Side-chain swaps in a minibinder against Phytoplasma citrate lyase holo-[acyl-carrier protein] synthase

The target is citrate lyase holo-[acyl-carrier protein] synthase from Phytoplasma, possibly a single domain of it. The site is a largely hydrophobic surface formed by helices, strands and adjoining loops.

Target sequence: MLNYYQKGLLTINLNIPGIIKLKPLYFEFFNLFMKNIIIPFLQTKKICLGCNDFRILFDKAGFYVNIILITAEITKLIEIKKNFLILEKTHICFRLVDLDIINLKHENISRNLFYPPNSRLCFICSKEAKVCALNKAHNLRELLTFIDDIMINFICSNKKI

Starting 85-residue binder: MKIDFEKLSKIPFELFKMFIKFYVNFFEEFLKSGNYSVLENFEEGYSQLKAVFKNKKDELSEDEQKEVQKLLDKLEKLLNEYKKQ

The predicted pose of the binder on its target:
Amino acid sequence: MLNYYQKGLLTINLNIPGIIKLKPLYFEFFNLFMKNIIIPFLQTKKICLGCNDFRILFDKAGFYVNIILITAEITKLIEIKKNFLILEKTHICFRLVDLDIINLKHENISRNLFYPPNSRLCFICSKEAKVCALNKAHNLRELLTFIDDIMINFICSNKKI
Amino acid sequence: MKIDFEKLSKIPFELFKMFIKFYVNFFEEFLKSGNYSVLENFEEGYSQLKAVFKNKKDELSEDEQKEVQKLLDKLEKLLNEYKKQ
Repeated sequence: MLNYYQKGLLTINLNIPGIIKLKPLYFEFFNLFMKNIIIPFLQTKKICLGCNDFRILFDKAGFYVNIILITAEITKLIEIKKNFLILEKTHICFRLVDLDIINLKHENISRNLFYPPNSRLCFICSKEAKVCALNKAHNLRELLTFIDDIMINFICSNKKI
Repeated sequence: MKIDFEKLSKIPFELFKMFIKFYVNFFEEFLKSGNYSVLENFEEGYSQLKAVFKNKKDELSEDEQKEVQKLLDKLEKLLNEYKKQ
């Protein structure tokens, strides 16, 4: 029944404001995030990873990873995205990472497909990021300092596990 | 595995080193999880990383070259070990 499998593309990238998208702290954080969170999570969901399912890329937007997900049903990809959105609300480190899933027809599984509607949260105050941007509630230096602190705390908690 | 040579060759050494370290660690984690289907992609990436390193060598100190060579040697050892399985 191999002909019934669905393919998805999981794109994982850091959501860092400003023009500096690459620095050693970001690589260390992302490595531990992949090792301790994403790879184990995919294993618990029994996602079949194909032979061309892993790429490490970077561009002007920063550094990111693409993973091909193979599953029996598209509903599994939707479930994975739903779980990521829940984790984003309950774990601050997930706010630093964009986790996008695209199916074989190149449709992005958007946060707006879920009820109630899910908006990206501000790193600092947990208000909607769009609302914080409109109000200019935080400057870039404040955001970058807060991001660095989140990454350092995560790394310290995960480095020897 | 496709690595963007042009972009990777243009970044500062500290980020280049951290990228290679990330690449080696990520490959090792996939192998520990039993996902051997990625071996061919990582072998391609290893060859591309060697090519970038060869082109950057003249820009690097002797100590920096040793750091990168150790990382590339680790990746080669992992590739050879798992290809014999």

All structures and binding outcomes here are computed; none is measured. Initially, binder helix 2 lays F19, F22, F26 and F30 across a patch that includes target F27, M34, F54 and I56, while binder helix 1 meets target F58. Each variant alters the incumbent, the best binder so far, and is compared with it.

(1) M1->V/V38->S lowers predicted affinity. In the incumbent, M1 rests against target F54, R55 and I56, whereas V38 in helix 3 has no consistent partner. The variant cannot be placed reliably. Shortening the first side chain may cost packing, but the two swaps cannot be separated.

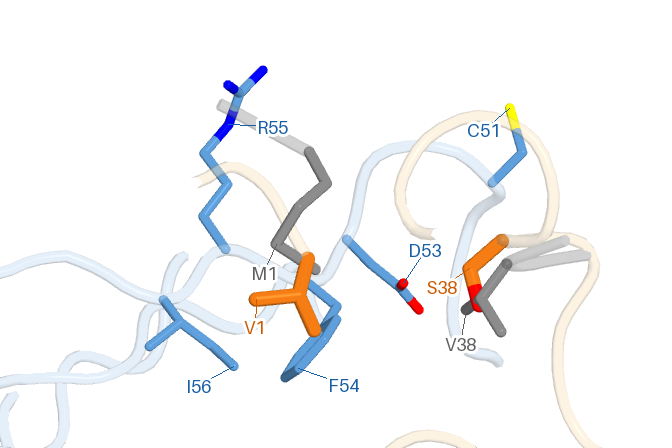
M1->V/V38->S overlaid on the earlier pose, with old side chains gray, new ones orange and target residues, including F54, R55 and I56, blue. Dashes in these pictures mark polar contacts in a single prediction; some don't hold up in repeat predictions, and the text doesn't count them.

(2) E29->D, in helix 2, is favored by the calculation and is carried forward. Both acids lie against target K35, and the shorter one may hold its charge there with less flexibility. Elsewhere, binder S33 gains a backbone hydrogen bond to target Q43, binder F22 trades target V65 for target F27, and binder L15 and F26 lose some packing, so the cause may be indirect.

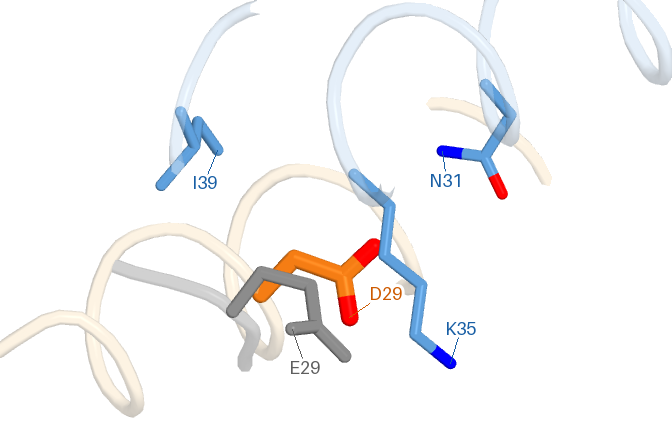
E29->D beside target N31, K35 and I39.

(3) With N25->V, predicted affinity falls sharply. Binder N25 only grazes target N31, and the variant has no dependable pose, so contacts explain little. Valine cannot hydrogen-bond through its side chain and is a poor helix former; either could matter in helix 2.

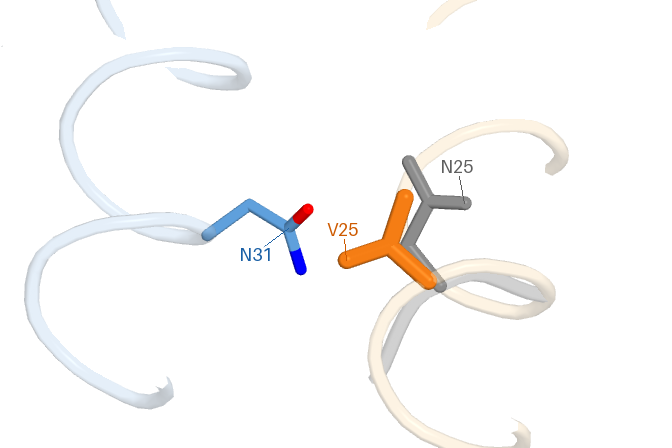
N25->V overlaid on the earlier pose, near target N31.

(4) M18->Y raises predicted affinity and joins the incumbent. Methionine and tyrosine at this helix 2 position both contact target P24 and F27. With the partners unchanged, the gain plausibly reflects a flat ring fitting better against proline and phenylalanine.

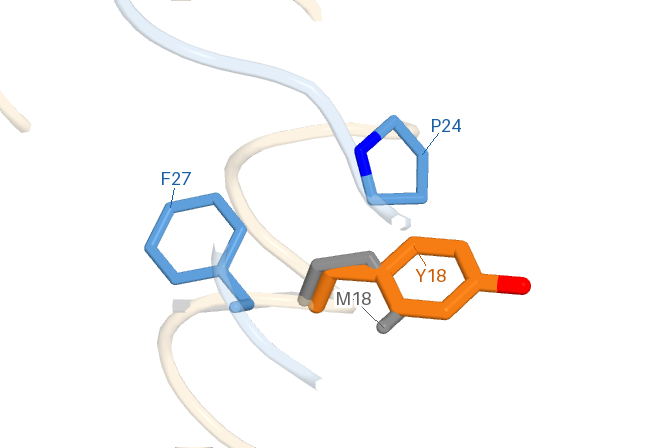
M18->Y with target P24 and F27.

(5) F19->I is strongly disfavored by the calculation. Binder F19, in helix 2, spans target F27 and I56, and no reliable complex emerges with isoleucine. Hydrophobicity alone seems insufficient, perhaps because a short, branched side chain lacks the ring's reach.

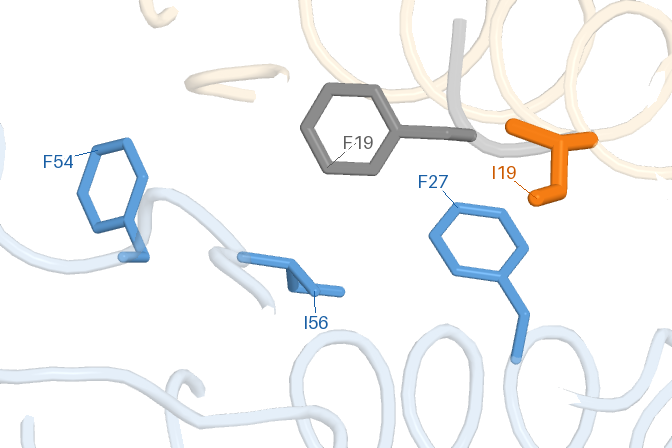
F19->I with target F27, F54 and I56.

(6) S33->N brings a large fall in predicted affinity. Late in helix 2, S33 sits against target Q43 and hydrogen-bonds to it through the binder backbone. The variant's placement is uncertain, but a larger side chain may crowd this close approach.

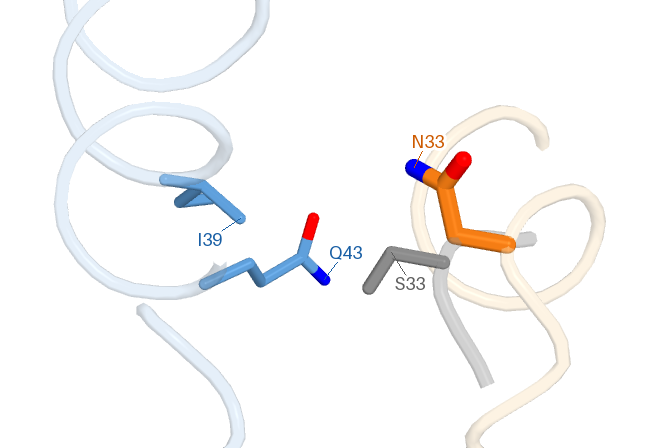
S33->N near target I39 and Q43.

(7) For F13->P/Y18->M, predicted affinity falls steeply, and no pose is well defined. Binder F13 has no persistent target contact, yet proline could disturb helix 2 or its packing within the binder. The other swap removes the ring favored against target P24 and F27 in variant 4. Both may contribute.

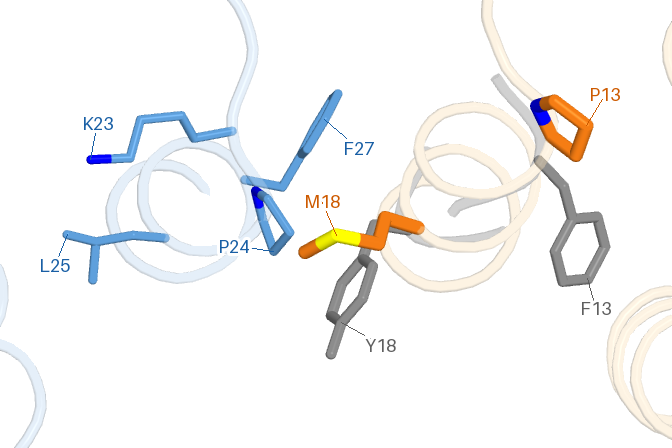
F13->P/Y18->M overlaid on the earlier pose, with target K23, P24, L25 and F27.

(8) E14->L/N41->D is heavily disfavored by the calculation. Binder E14 in helix 2 touches target P24, and N41 in helix 3 hydrogen-bonds to the backbone of target C51. Aspartate lacks asparagine's hydrogen-bond donor, a possible cause, but with paired swaps and no trustworthy pose the question stays open.

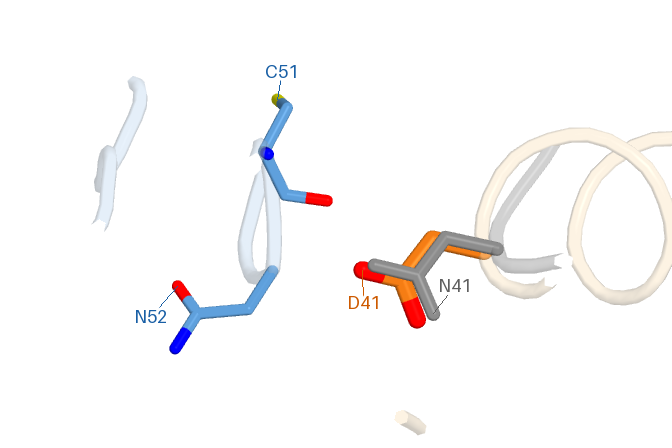
N41->D overlaid on the earlier pose, beside target C51 and N52.

(9) After I11->L, predicted affinity rises, giving a new incumbent. This binder loop residue contacts target F58 both before and after. Leucine's different branching may let the N-terminal segment settle: binder M1 gains packing with target I56, and binder K7 a hydrogen bond to the backbone of target F58. The gain comes despite binder K2 approaching the like-charged target R55.

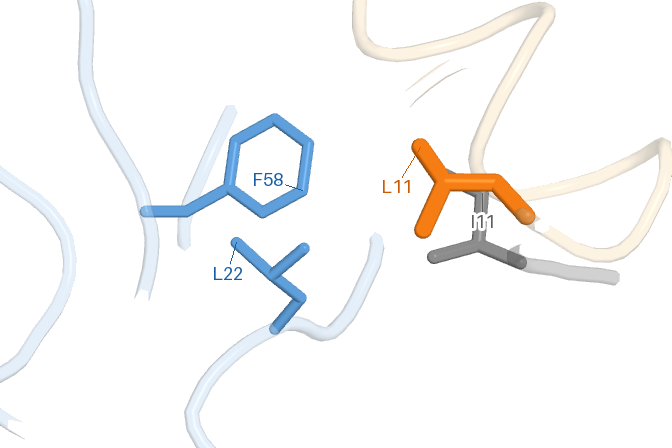
I11->L with target L22 and F58.

(10) F22->Y sharply lowers predicted affinity. From the middle of helix 2, F22 nestles among target F27, F30, N31, I56 and F63. Tyrosine adds only a hydroxyl, yet leaves no credible pose, suggesting that this mostly nonpolar pocket lacks room or a partner for it.

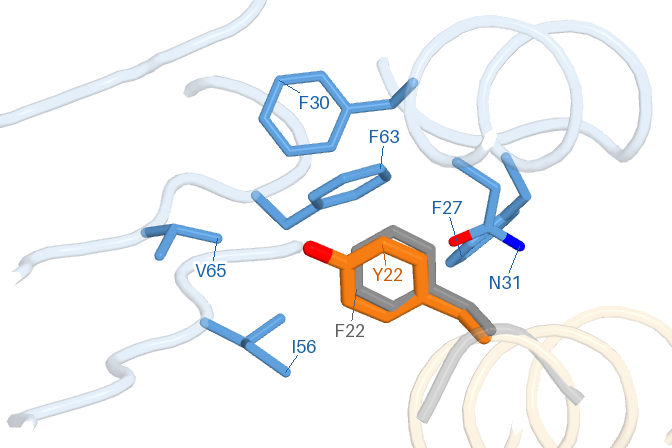
F22->Y among target F27, F30, N31, I56, F63 and V65.

(11) Y23->F/N35->Y is favored by the calculation, and both swaps are kept. In helix 2, F23 packs against target I56, which tyrosine only brushed. In the following loop, Y35 retains asparagine's contact with target L49, adds packing with target L42 and Q43, and hydrogen-bonds to the target backbone at L42, Q43 and I47. Binder K2 and N41 also gain hydrogen bonds to the backbone of a target strand. Better nonpolar fit at 23 and longer reach at 35 could each help.

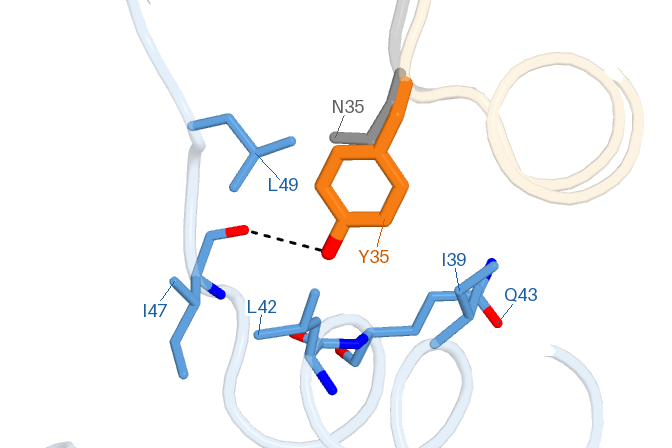
N35->Y with target L42, Q43, I47 and L49.

(12) With K7->M/V38->I, predicted affinity falls. In helix 1, M7 still touches target F58 but loses lysine's hydrogen bond to its backbone. Binder I38 keeps target F54 and adds target L49, while binder L11 leaves target F58 and binder Y35 leaves target L42. These losses may outweigh the extra packing.

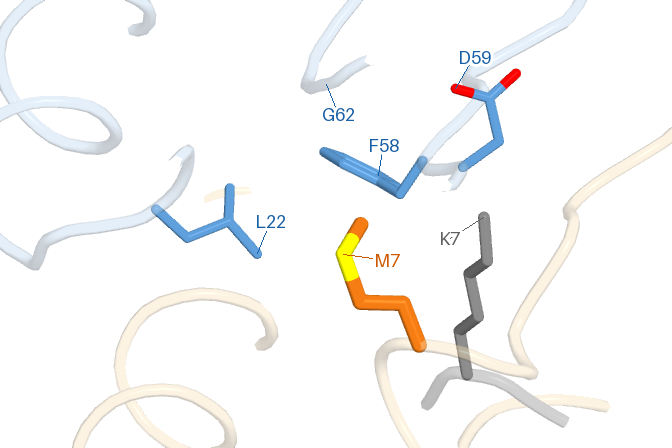
K7->M near target L22, F58 and D59.

(13) D29->E/Y35->N, restoring two starting residues, is strongly disfavored by the calculation. Binder E29 still meets target K35, but binder N35 keeps only target L49, giving up tyrosine's other packing and its bonds to the target backbone. This suggests that Y35 matters, although variant 2 shows that glutamate at 29 can carry its own cost.

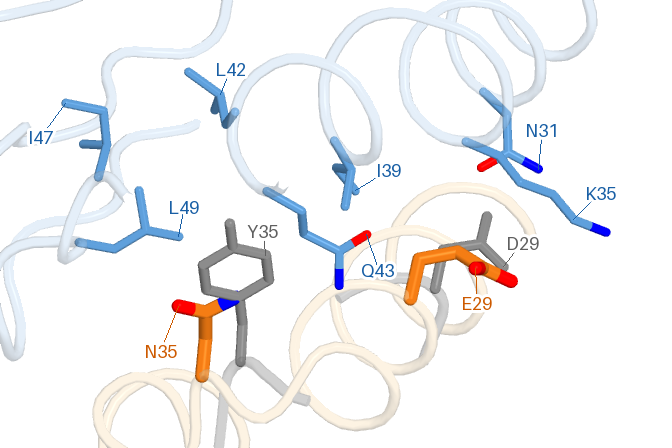
D29->E/Y35->N with target K35, L42, Q43, I47 and L49.

(14) Y18->I/F22->H produces a steep fall in predicted affinity. Binder I18 retains target P24 and F27. Binder H22 hydrogen-bonds to target N31 and touches target F54 but loses target I56 and F63. A smaller, polar ring probably fills the pocket poorly, though losing the ring at 18 may also count.

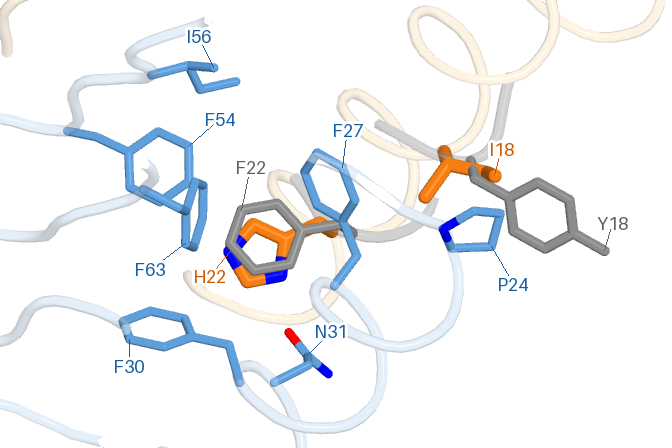
Y18->I/F22->H with target P24, F27, N31, I56 and F63.

(15) F22->Q greatly lowers predicted affinity. Glutamine hydrogen-bonds to target N31 but gives up target F30 and I56, and binder K2 loses its backbone pairing with target F54 and I56. A polar bond apparently cannot replace the buried phenyl ring.

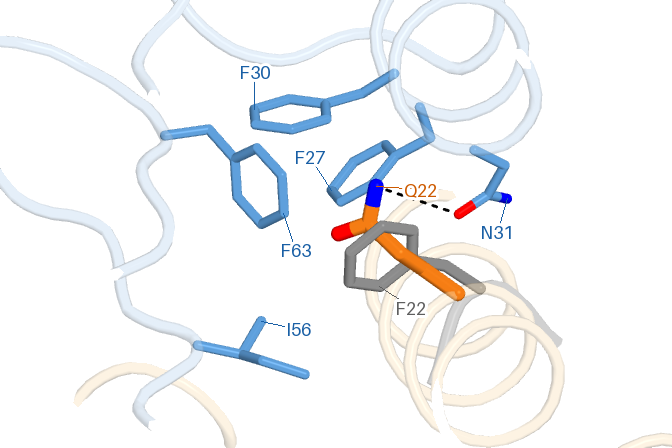
F22->Q among target F27, F30, N31, I56 and F63.

(16) L11->R/V38->T is disfavored by the calculation by a wide margin. Binder R11 loses leucine's contact with target F58 and finds no stable substitute. Binder T38 still meets target F54, though binder N41 no longer bonds to that residue's backbone. Both swaps add polarity beside aromatic rings, a likely penalty.

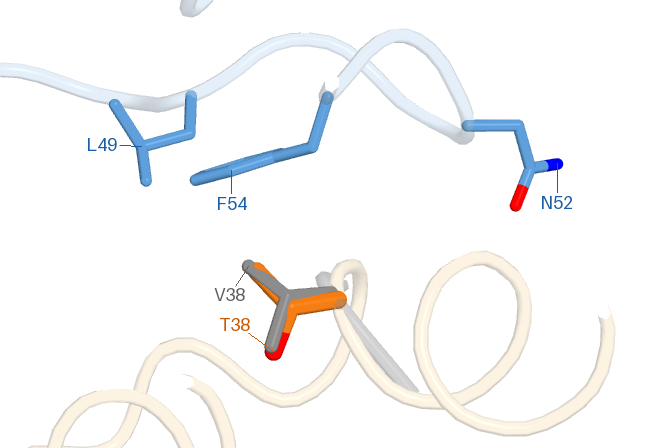
V38->T near target L49, N52 and F54.

(17) With K2->E/F19->M, predicted affinity falls. Binder E2 forms a salt bridge with target R55 but lacks K2's backbone pairing with target F54 and I56. Binder M19 keeps target F27 and exchanges target I56 for F58. Complementary charge seems not to offset the lost pairing, the lost ring, or both.

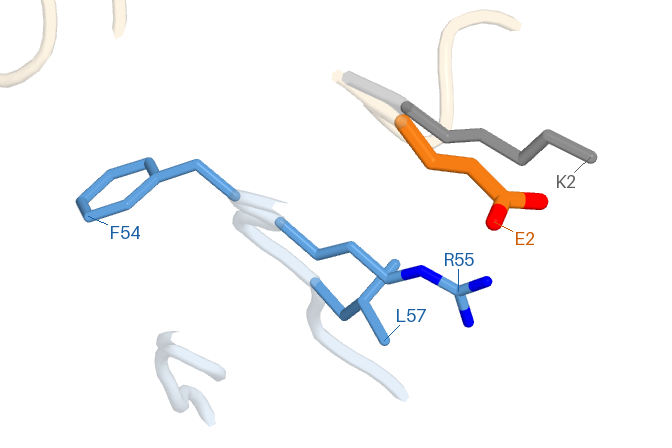
K2->E with target F54, R55 and L57.

The best design overall is variant 11, carrying I11->L/M18->Y/Y23->F/E29->D/N35->Y. Its predicted affinity is far above that of the start, and its interface is modelled with confidence.

Final sequence: MKIDFEKLSKLPFELFKYFIKFFVNFFEDFLKSGYYSVLENFEEGYSQLKAVFKNKKDELSEDEQKEVQKLLDKLEKLLNEYKKQ

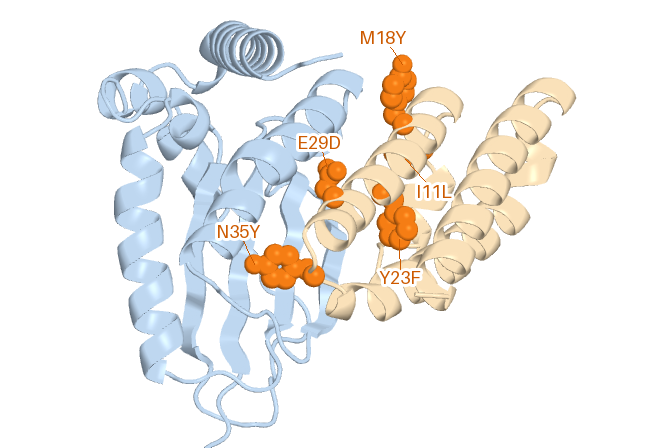
The final complex, with the target pale blue, the binder pale orange and side chains that differ from the start as orange spheres.

The predictions favor a binder with an aromatic face on helix 2: Y18 against target P24 and F27, F19 and F23 against target I56, and F22 in the pocket lined by target F27, F30 and F63. Binder F26 and F30, never varied, extend this face over target M34 and F54. Around it, the favored binder has leucine at 11 against target F58, aspartate at 29 beside target K35, and tyrosine at 35 reaching the target backbone around L42 to I47. Small polar residues suit the rim, with binder N25 by target N31 and binder S33 by target Q43. Hydrogen bonds from binder K2, K7 and N41 to the target backbone appear worth preserving, although these positions change only in paired swaps.

The predictions most clearly discourage polar groups at binder position 22, isoleucine at 19, valine at 25 and asparagine at 33. Less directly, they argue against charge at 11, proline at 13, and trading backbone pairing for a salt bridge.